Client: A phenylalanine on a strand, with an aspartate nearby, marks the site on this target, a DUF3791 domain-containing protein from Spirochaetales.

The target sequence is: MQSWREDQKALTRSIIRNVDVVAFCFSLTGINKGCTLDHLDGRFGYITLEDALADCFRVYDYESETLQETYATLEELIEDGWKVST

The starting nanobody is: EVQLQESGGGLVQAGGSLRLSCAASGRTSDINAMGWFRQAPGKEREFVAEIRVRHGFTYYADSVKGRFTISRDNAKNTVYLQMNSLKPEDTAVYYCAALVYYLSAEVYWGQGTQVTVSS

Folding the sequences together gives this model.
Amino acid sequence: MQSWREDQKALTRSIIRNVDVVAFCFSLTGINKGCTLDHLDGRFGYITLEDALADCFRVYDYESETLQETYATLEELIEDGWKVST
Amino acid sequence: EVQLQESGGGLVQAGGSLRLSCAASGRTSDINAMGWFRQAPGKEREFVAEIRVRHGFTYYADSVKGRFTISRDNAKNTVYLQMNSLKPEDTAVYYCAALVYYLSAEVYWGQGTQVTVSS
Repeated sequence: MQSWREDQKALTRSIIRNVDVVAFCFSLTGINKGCTLDHLDGRFGYITLEDALADCFRVYDYESETLQETYATLEELIEDGWKVST
Repeated sequence: EVQLQESGGGLVQAGGSLRLSCAASGRTSDINAMGWFRQAPGKEREFVAEIRVRHGFTYYADSVKGRFTISRDNAKNTVYLQMNSLKPEDTAVYYCAALVYYLSAEVYWGQGTQVTVSS
């Protein structure tokens, strides 16, 4: 499996670790699902504002809103192939 | 940075249709999502519709579901809002927006286009 570029990983760390207000609160969804994520295998998900604030790294499927995976750390989430959607 | 140019607004009778366009230029490869918001006089700006540009998922405000359709022309970096069965309550300035991830997450806005639905 390929991996994301280092600048994409760095952006992902910055947005999620700092809980970037634009990415989490002012997204175009209007339903405030949270910060959207892309997986290397083509899955599309999100992490909620509440979970990011609590350092809880759960990824939900965008369409079904069901829990996909839970990671112990942000680094494990990124190393499993997730990045912020670009 | 991203520039957005809206077009297609105007006056239409209730029950009619109108199609808005929003062309994006600049760093368009970093656009995550595009969408439409609207603001009627004396009201707060409200979400209308969005499209996730790479994934194609769409989402609509309840007030427009079944009447409005957002779509995208991948070749032109342009999104459209097809508005059918228009009601006087749809009267507003419609704004195009783009969510861009570059060094940070940012939202860019167009200038707005007036839509007026007469009874």

Consultant: Structures and outcomes here are computed, not measured, with each mutation's effect inferred from how a prediction rates the interface. Numbering runs sequentially along each chain, following no antibody scheme.

Client: Might H55L make the nanobody a weaker binder?

Consultant: Yes, it is predicted to be weaker. In CDR2, His55 hydrogen-bonds to target Asp38 and rests against target Phe44, the pair you describe. The mutant has no reliable pose, plausibly because leucine cannot make that bond.

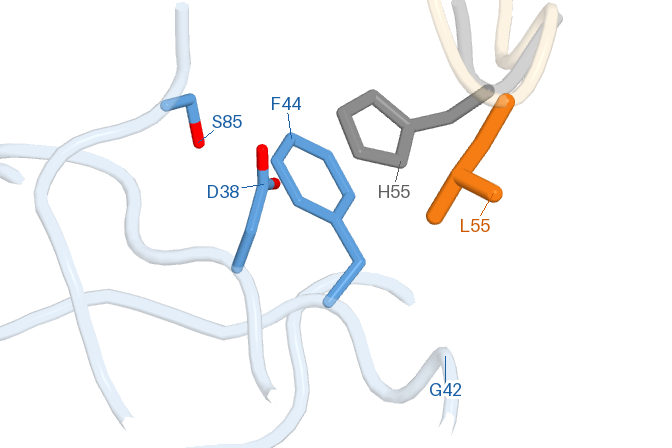
H55L overlaid on the earlier pose, with the old side chain gray, the new one orange, and target residues including Asp38 and Phe44 blue. Throughout, dashed lines are the polar contacts of just the one model drawn; the description keeps to bonds found in a majority of the models.

Client: Quick check on F57N/Y59S: gain, loss, or wash?

Consultant: A predicted wash, so the start remains the working design. In CDR2, Asn57 keeps phenylalanine's contacts with target Phe44 and Tyr62 and turns its contact with target Glu63 into a hydrogen bond. Position 59 shifts from target Ile31 to Thr29. New polar links, including a salt bridge from binder Arg54 to target Asp38, may offset losing two rings.

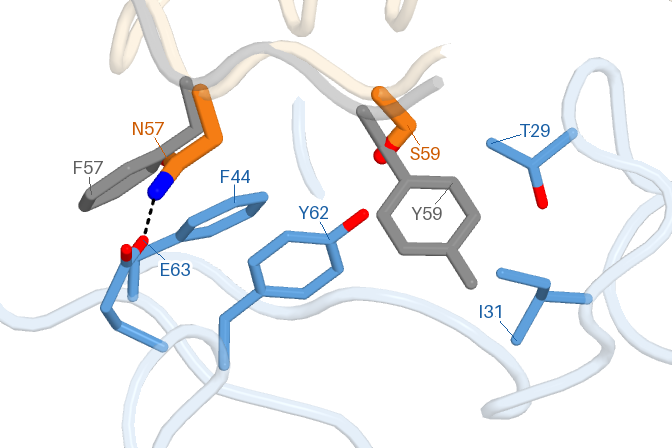
F57N/Y59S with target Thr29, Ile31, Phe44, Tyr62 and Glu63.

Client: Is Y101R a gain-of-affinity mutation?

Consultant: No, it reduces predicted affinity. Tyr101 in CDR3 lies against target Ile15, Ala23, Val84, Ser85 and Thr86. Arginine yields no dependable pose, and its charge probably suits this largely nonpolar patch poorly.

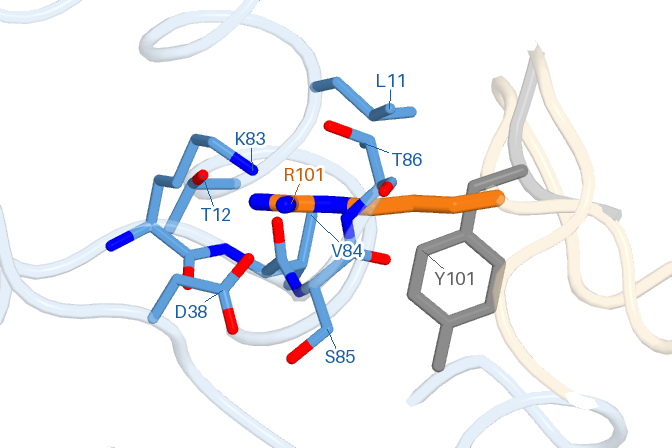
Y101R overlaid on the earlier pose, near target Leu11, Lys83 and Val84.

Client: What's the binding outcome of R52V?

Consultant: A predicted improvement, and this mutant becomes the working design. Both side chains touch target Phe44 from CDR2, but hydrogen bonds appear elsewhere: binder Asn32 to target Thr36, and binder Glu50 to target Thr29 and the Leu28 backbone. A shorter residue may let its neighbors settle closer.

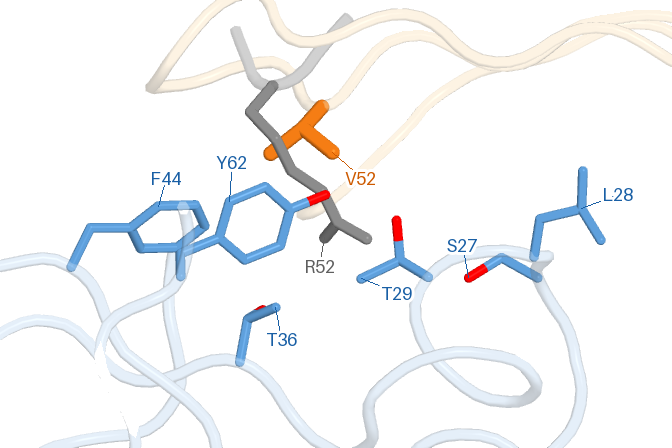
R52V with target Leu28, Thr29, Thr36 and Phe44.

Client: Is the effect of D30S on affinity positive, negative, or null?

Consultant: Null, as modelled, so Asp30 stays. Either residue at this CDR1 position only grazes target Thr86. Binder Glu50 loses a hydrogen bond to target Thr29 at no evident cost.

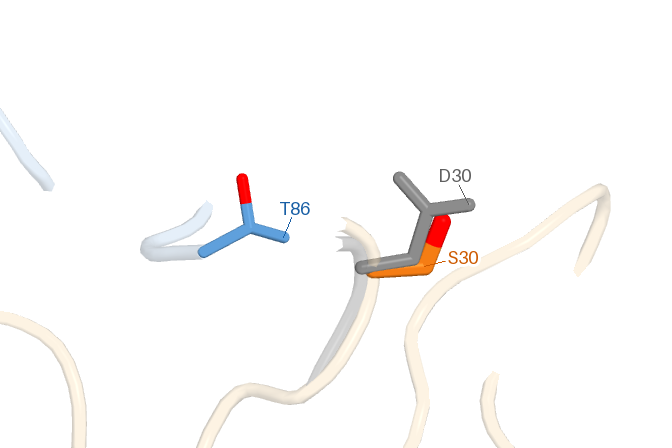
D30S beside target Thr86.

Client: Would V52W/V107Y weaken binding?

Consultant: Yes, predicted binding is far weaker. Val52 touches target Phe44, and Val107 in CDR3 touches target Phe26. With two large rings in their place, no trustworthy pose emerges. Crowding is plausible, but neither mutation can be blamed alone.

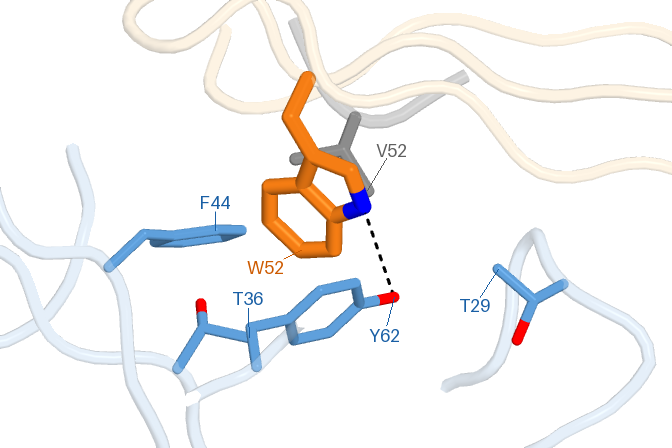
V52W with target Thr29, Thr36, Phe44 and Tyr62.

Client: And Y101T: gain, loss, or wash?

Consultant: A large predicted loss. In the working design, Tyr101 spans target Leu11, Ile15, Ala23 and Val84 through Thr86. Threonine reaches only the last of these and seems too short to fill the space. Binder Asn32 also loses its bond to target Thr36.

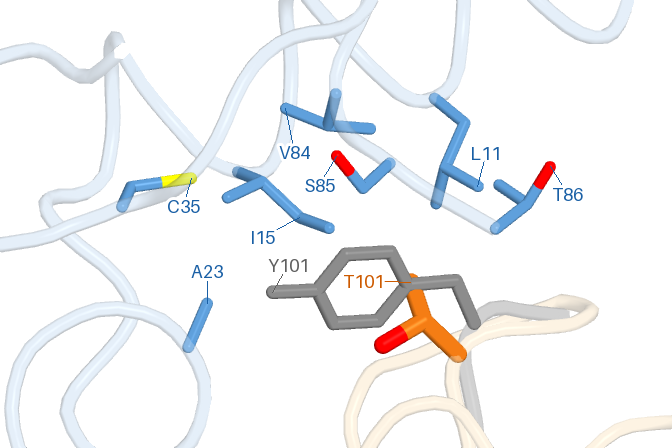
Y101T with target Leu11, Ile15, Ala23 and Thr86.

Client: Does Y101N raise affinity?

Consultant: No, computed affinity falls sharply. Small, polar asparagine replaces the ring that bridges the target's helices and chain end, and the nanobody cannot be placed with confidence. All three replacements suggest a need for a broad aromatic surface here.

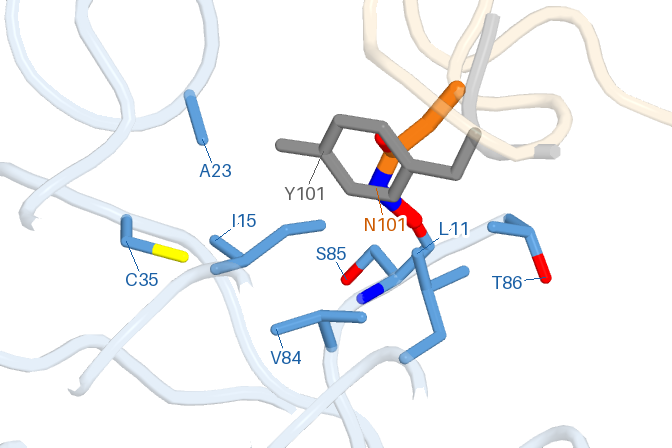
Y101N with target Ile15, Ala23, Val84 and Ser85.

Client: What does V107A do to binding?

Consultant: A reduction is predicted. Alanine still touches target Phe26, though it offers less nonpolar surface than valine, which may matter. Elsewhere, binder Leu99 gains contact with that ring, while binder Tyr59 loses its packing and hydrogen bond with target Tyr62.

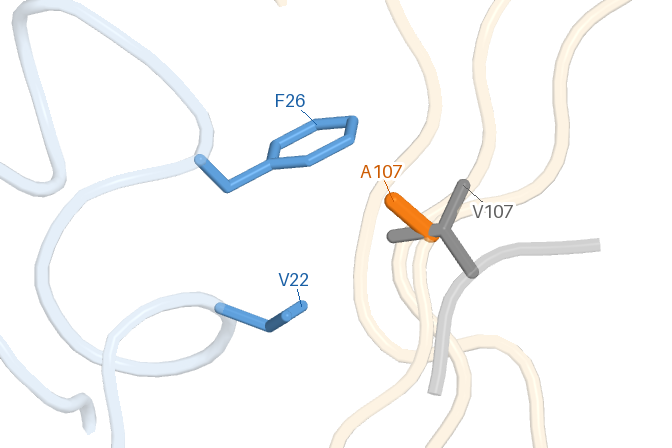
V107A with target Val22 and Phe26.

Client: Is V52F/H55R positive, negative, or null?

Consultant: Negative, by prediction. Phe52 adds target Thr36 and Tyr62 to valine's contact with target Phe44. Arg55 also touches that ring but lacks histidine's bond to target Asp38. The lost bond may outweigh the added packing, though this pair cannot separate the two.

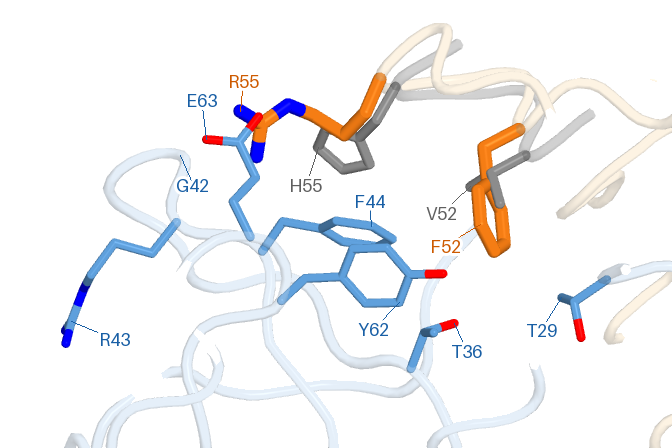
V52F/H55R with target Thr36, Phe44 and Tyr62.

Client: I wonder whether D30T/F57L gives a weaker binder.

Consultant: Yes, weaker binding is expected. Position 30 still just brushes target Thr86, and Leu57 meets target Phe44, Tyr62 and Glu63 as phenylalanine does. These contacts don't explain the drop, although binder Glu50 and Tyr59 each lose a hydrogen bond.

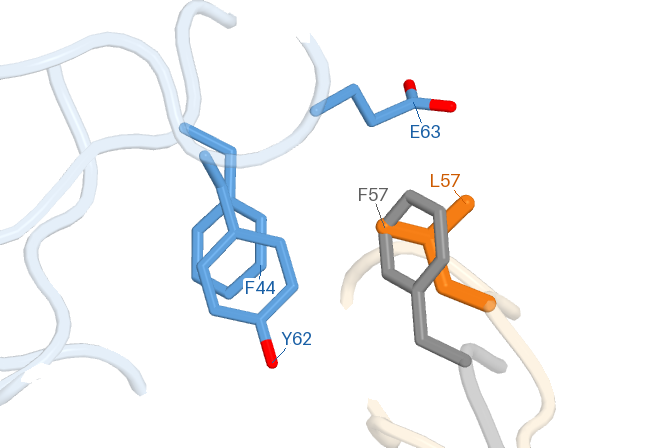
F57L with target Phe44, Tyr62 and Glu63.

Client: Gain, loss, or wash for N32D?

Consultant: A heavy loss in the prediction. Binder Asn32, in CDR1, hydrogen-bonds to target Thr36 and the Ser85 backbone. Aspartate is similar in shape but is charged and lacks the amide's hydrogen-bond donor, which may be why no convincing pose remains.

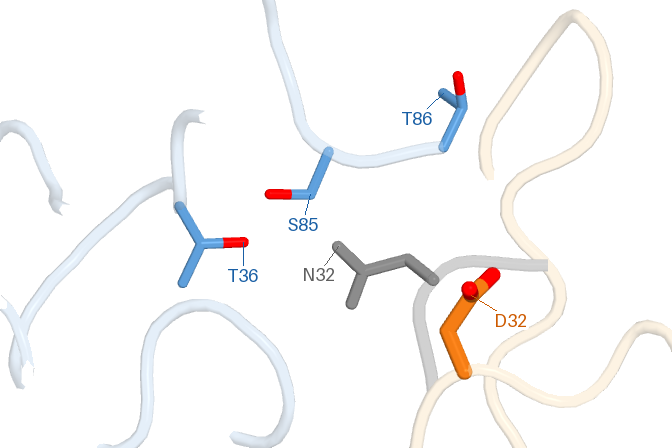
N32D with target Thr36, Ser85 and Thr86.

Client: Does N32Y/Y59I bring a gain in affinity?

Consultant: No, modelled affinity drops greatly and the pose is uncertain. The mutant gives up the same amide, along with binder Tyr59, which touches target Leu28 and hydrogen-bonds to target Tyr62. Either mutation, or both, could be responsible.

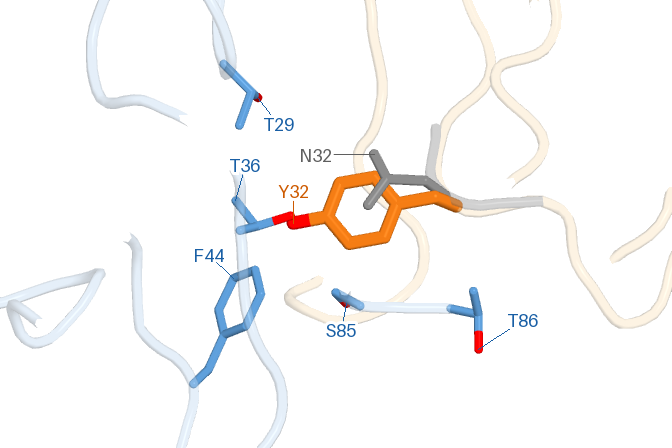
N32Y overlaid on the earlier pose, near target Thr36, Phe44 and Ser85.

Client: What's the outcome for S104P?

Consultant: Predicted binding improves, so Pro104 joins Val52 in the working design. Serine only skims target Leu11, and proline only skims target Asp20, so direct contact explains little. Proline may stiffen CDR3 in a useful shape. Framework Phe37 and Phe47 gain contacts with target Leu28 and Thr29 respectively, although binder Glu50 loses two hydrogen bonds.

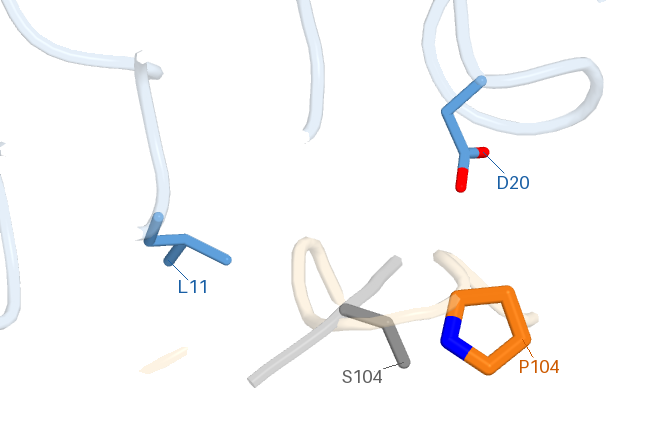
S104P with target Leu11 and Asp20.

Client: Is H55R alone positive, negative, or null?

Consultant: Negative for computed affinity. Arginine stays against target Phe44 but trades histidine's bond with target Asp38 for one to the target's Gly42 backbone. Despite its complementary charge, it may be too long to engage the aspartate.

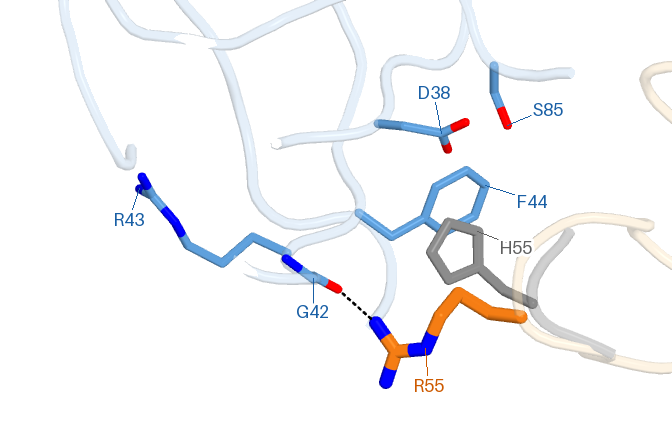
H55R with target Asp38, Gly42 and Phe44.

Client: Might V52N/A97W make it a weaker binder?

Consultant: Not weaker; it is predicted to be far stronger, and both mutations are kept. Asn52 touches target Phe44 as valine does. In CDR3, Ala97 hardly reaches target Leu28, whereas Trp97 lies against target Phe26. Binder Glu50 also regains its two hydrogen bonds. The new aromatic packing is an appealing explanation, but the credit belongs to the pair.

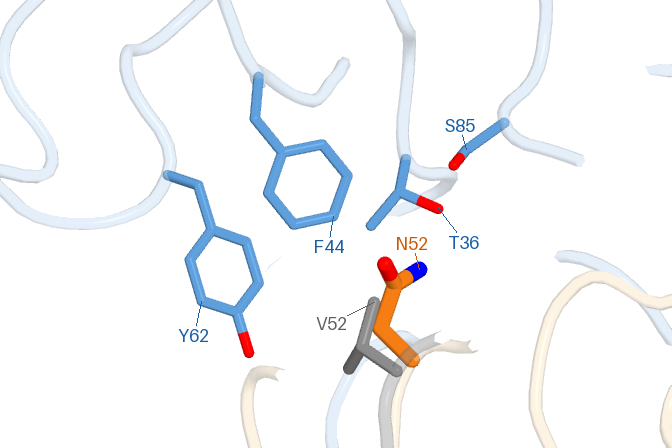
V52N with target Thr36, Phe44, Tyr62 and Ser85.

Client: Which design ranks best overall?

Consultant: The one carrying R52N/A97W/S104P relative to the start. It has a confidently modelled interface and far better predicted binding than the starting nanobody.

Its sequence is: EVQLQESGGGLVQAGGSLRLSCAASGRTSDINAMGWFRQAPGKEREFVAEINVRHGFTYYADSVKGRFTISRDNAKNTVYLQMNSLKPEDTAVYYCWALVYYLPAEVYWGQGTQVTVSS

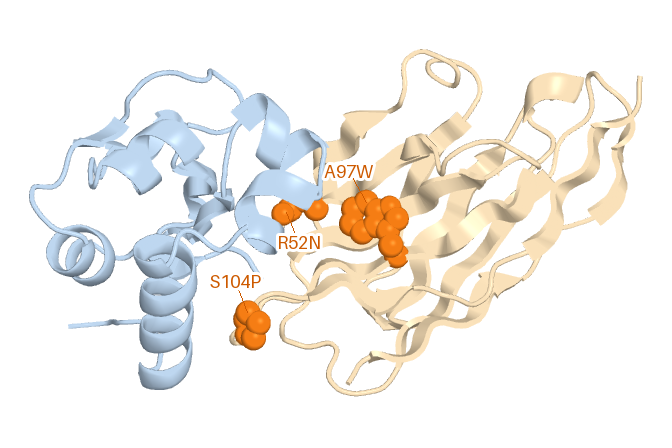
The whole final complex, target pale blue and binder pale orange, with the R52N/A97W/S104P side chains as orange spheres.

Client: So what does this target want from a binder?

Consultant: The predictions favor nonpolar, mostly aromatic cover in three places. Binder Tyr101 fills the patch around target Ile15, Ala23 and Val84. Binder Trp97, Val107, Phe37 and Trp109 surround target Phe26, and binder Phe57 lies against target Phe44 and Tyr62.

They also favor closely fitted polar partners: binder Asn32 for target Thr36 and the Ser85 backbone, and binder His55 for target Asp38. A compact residue at binder position 52 and proline at 104 appear to support that fit, while position 30 tolerates serine.

On the binder, they argue against small or charged residues at 101, aspartate at 32, leucine or arginine at 55, and alanine at 107. Large rings at 52 and leucine at 57 also look unfavorable, though that evidence comes only from paired mutations.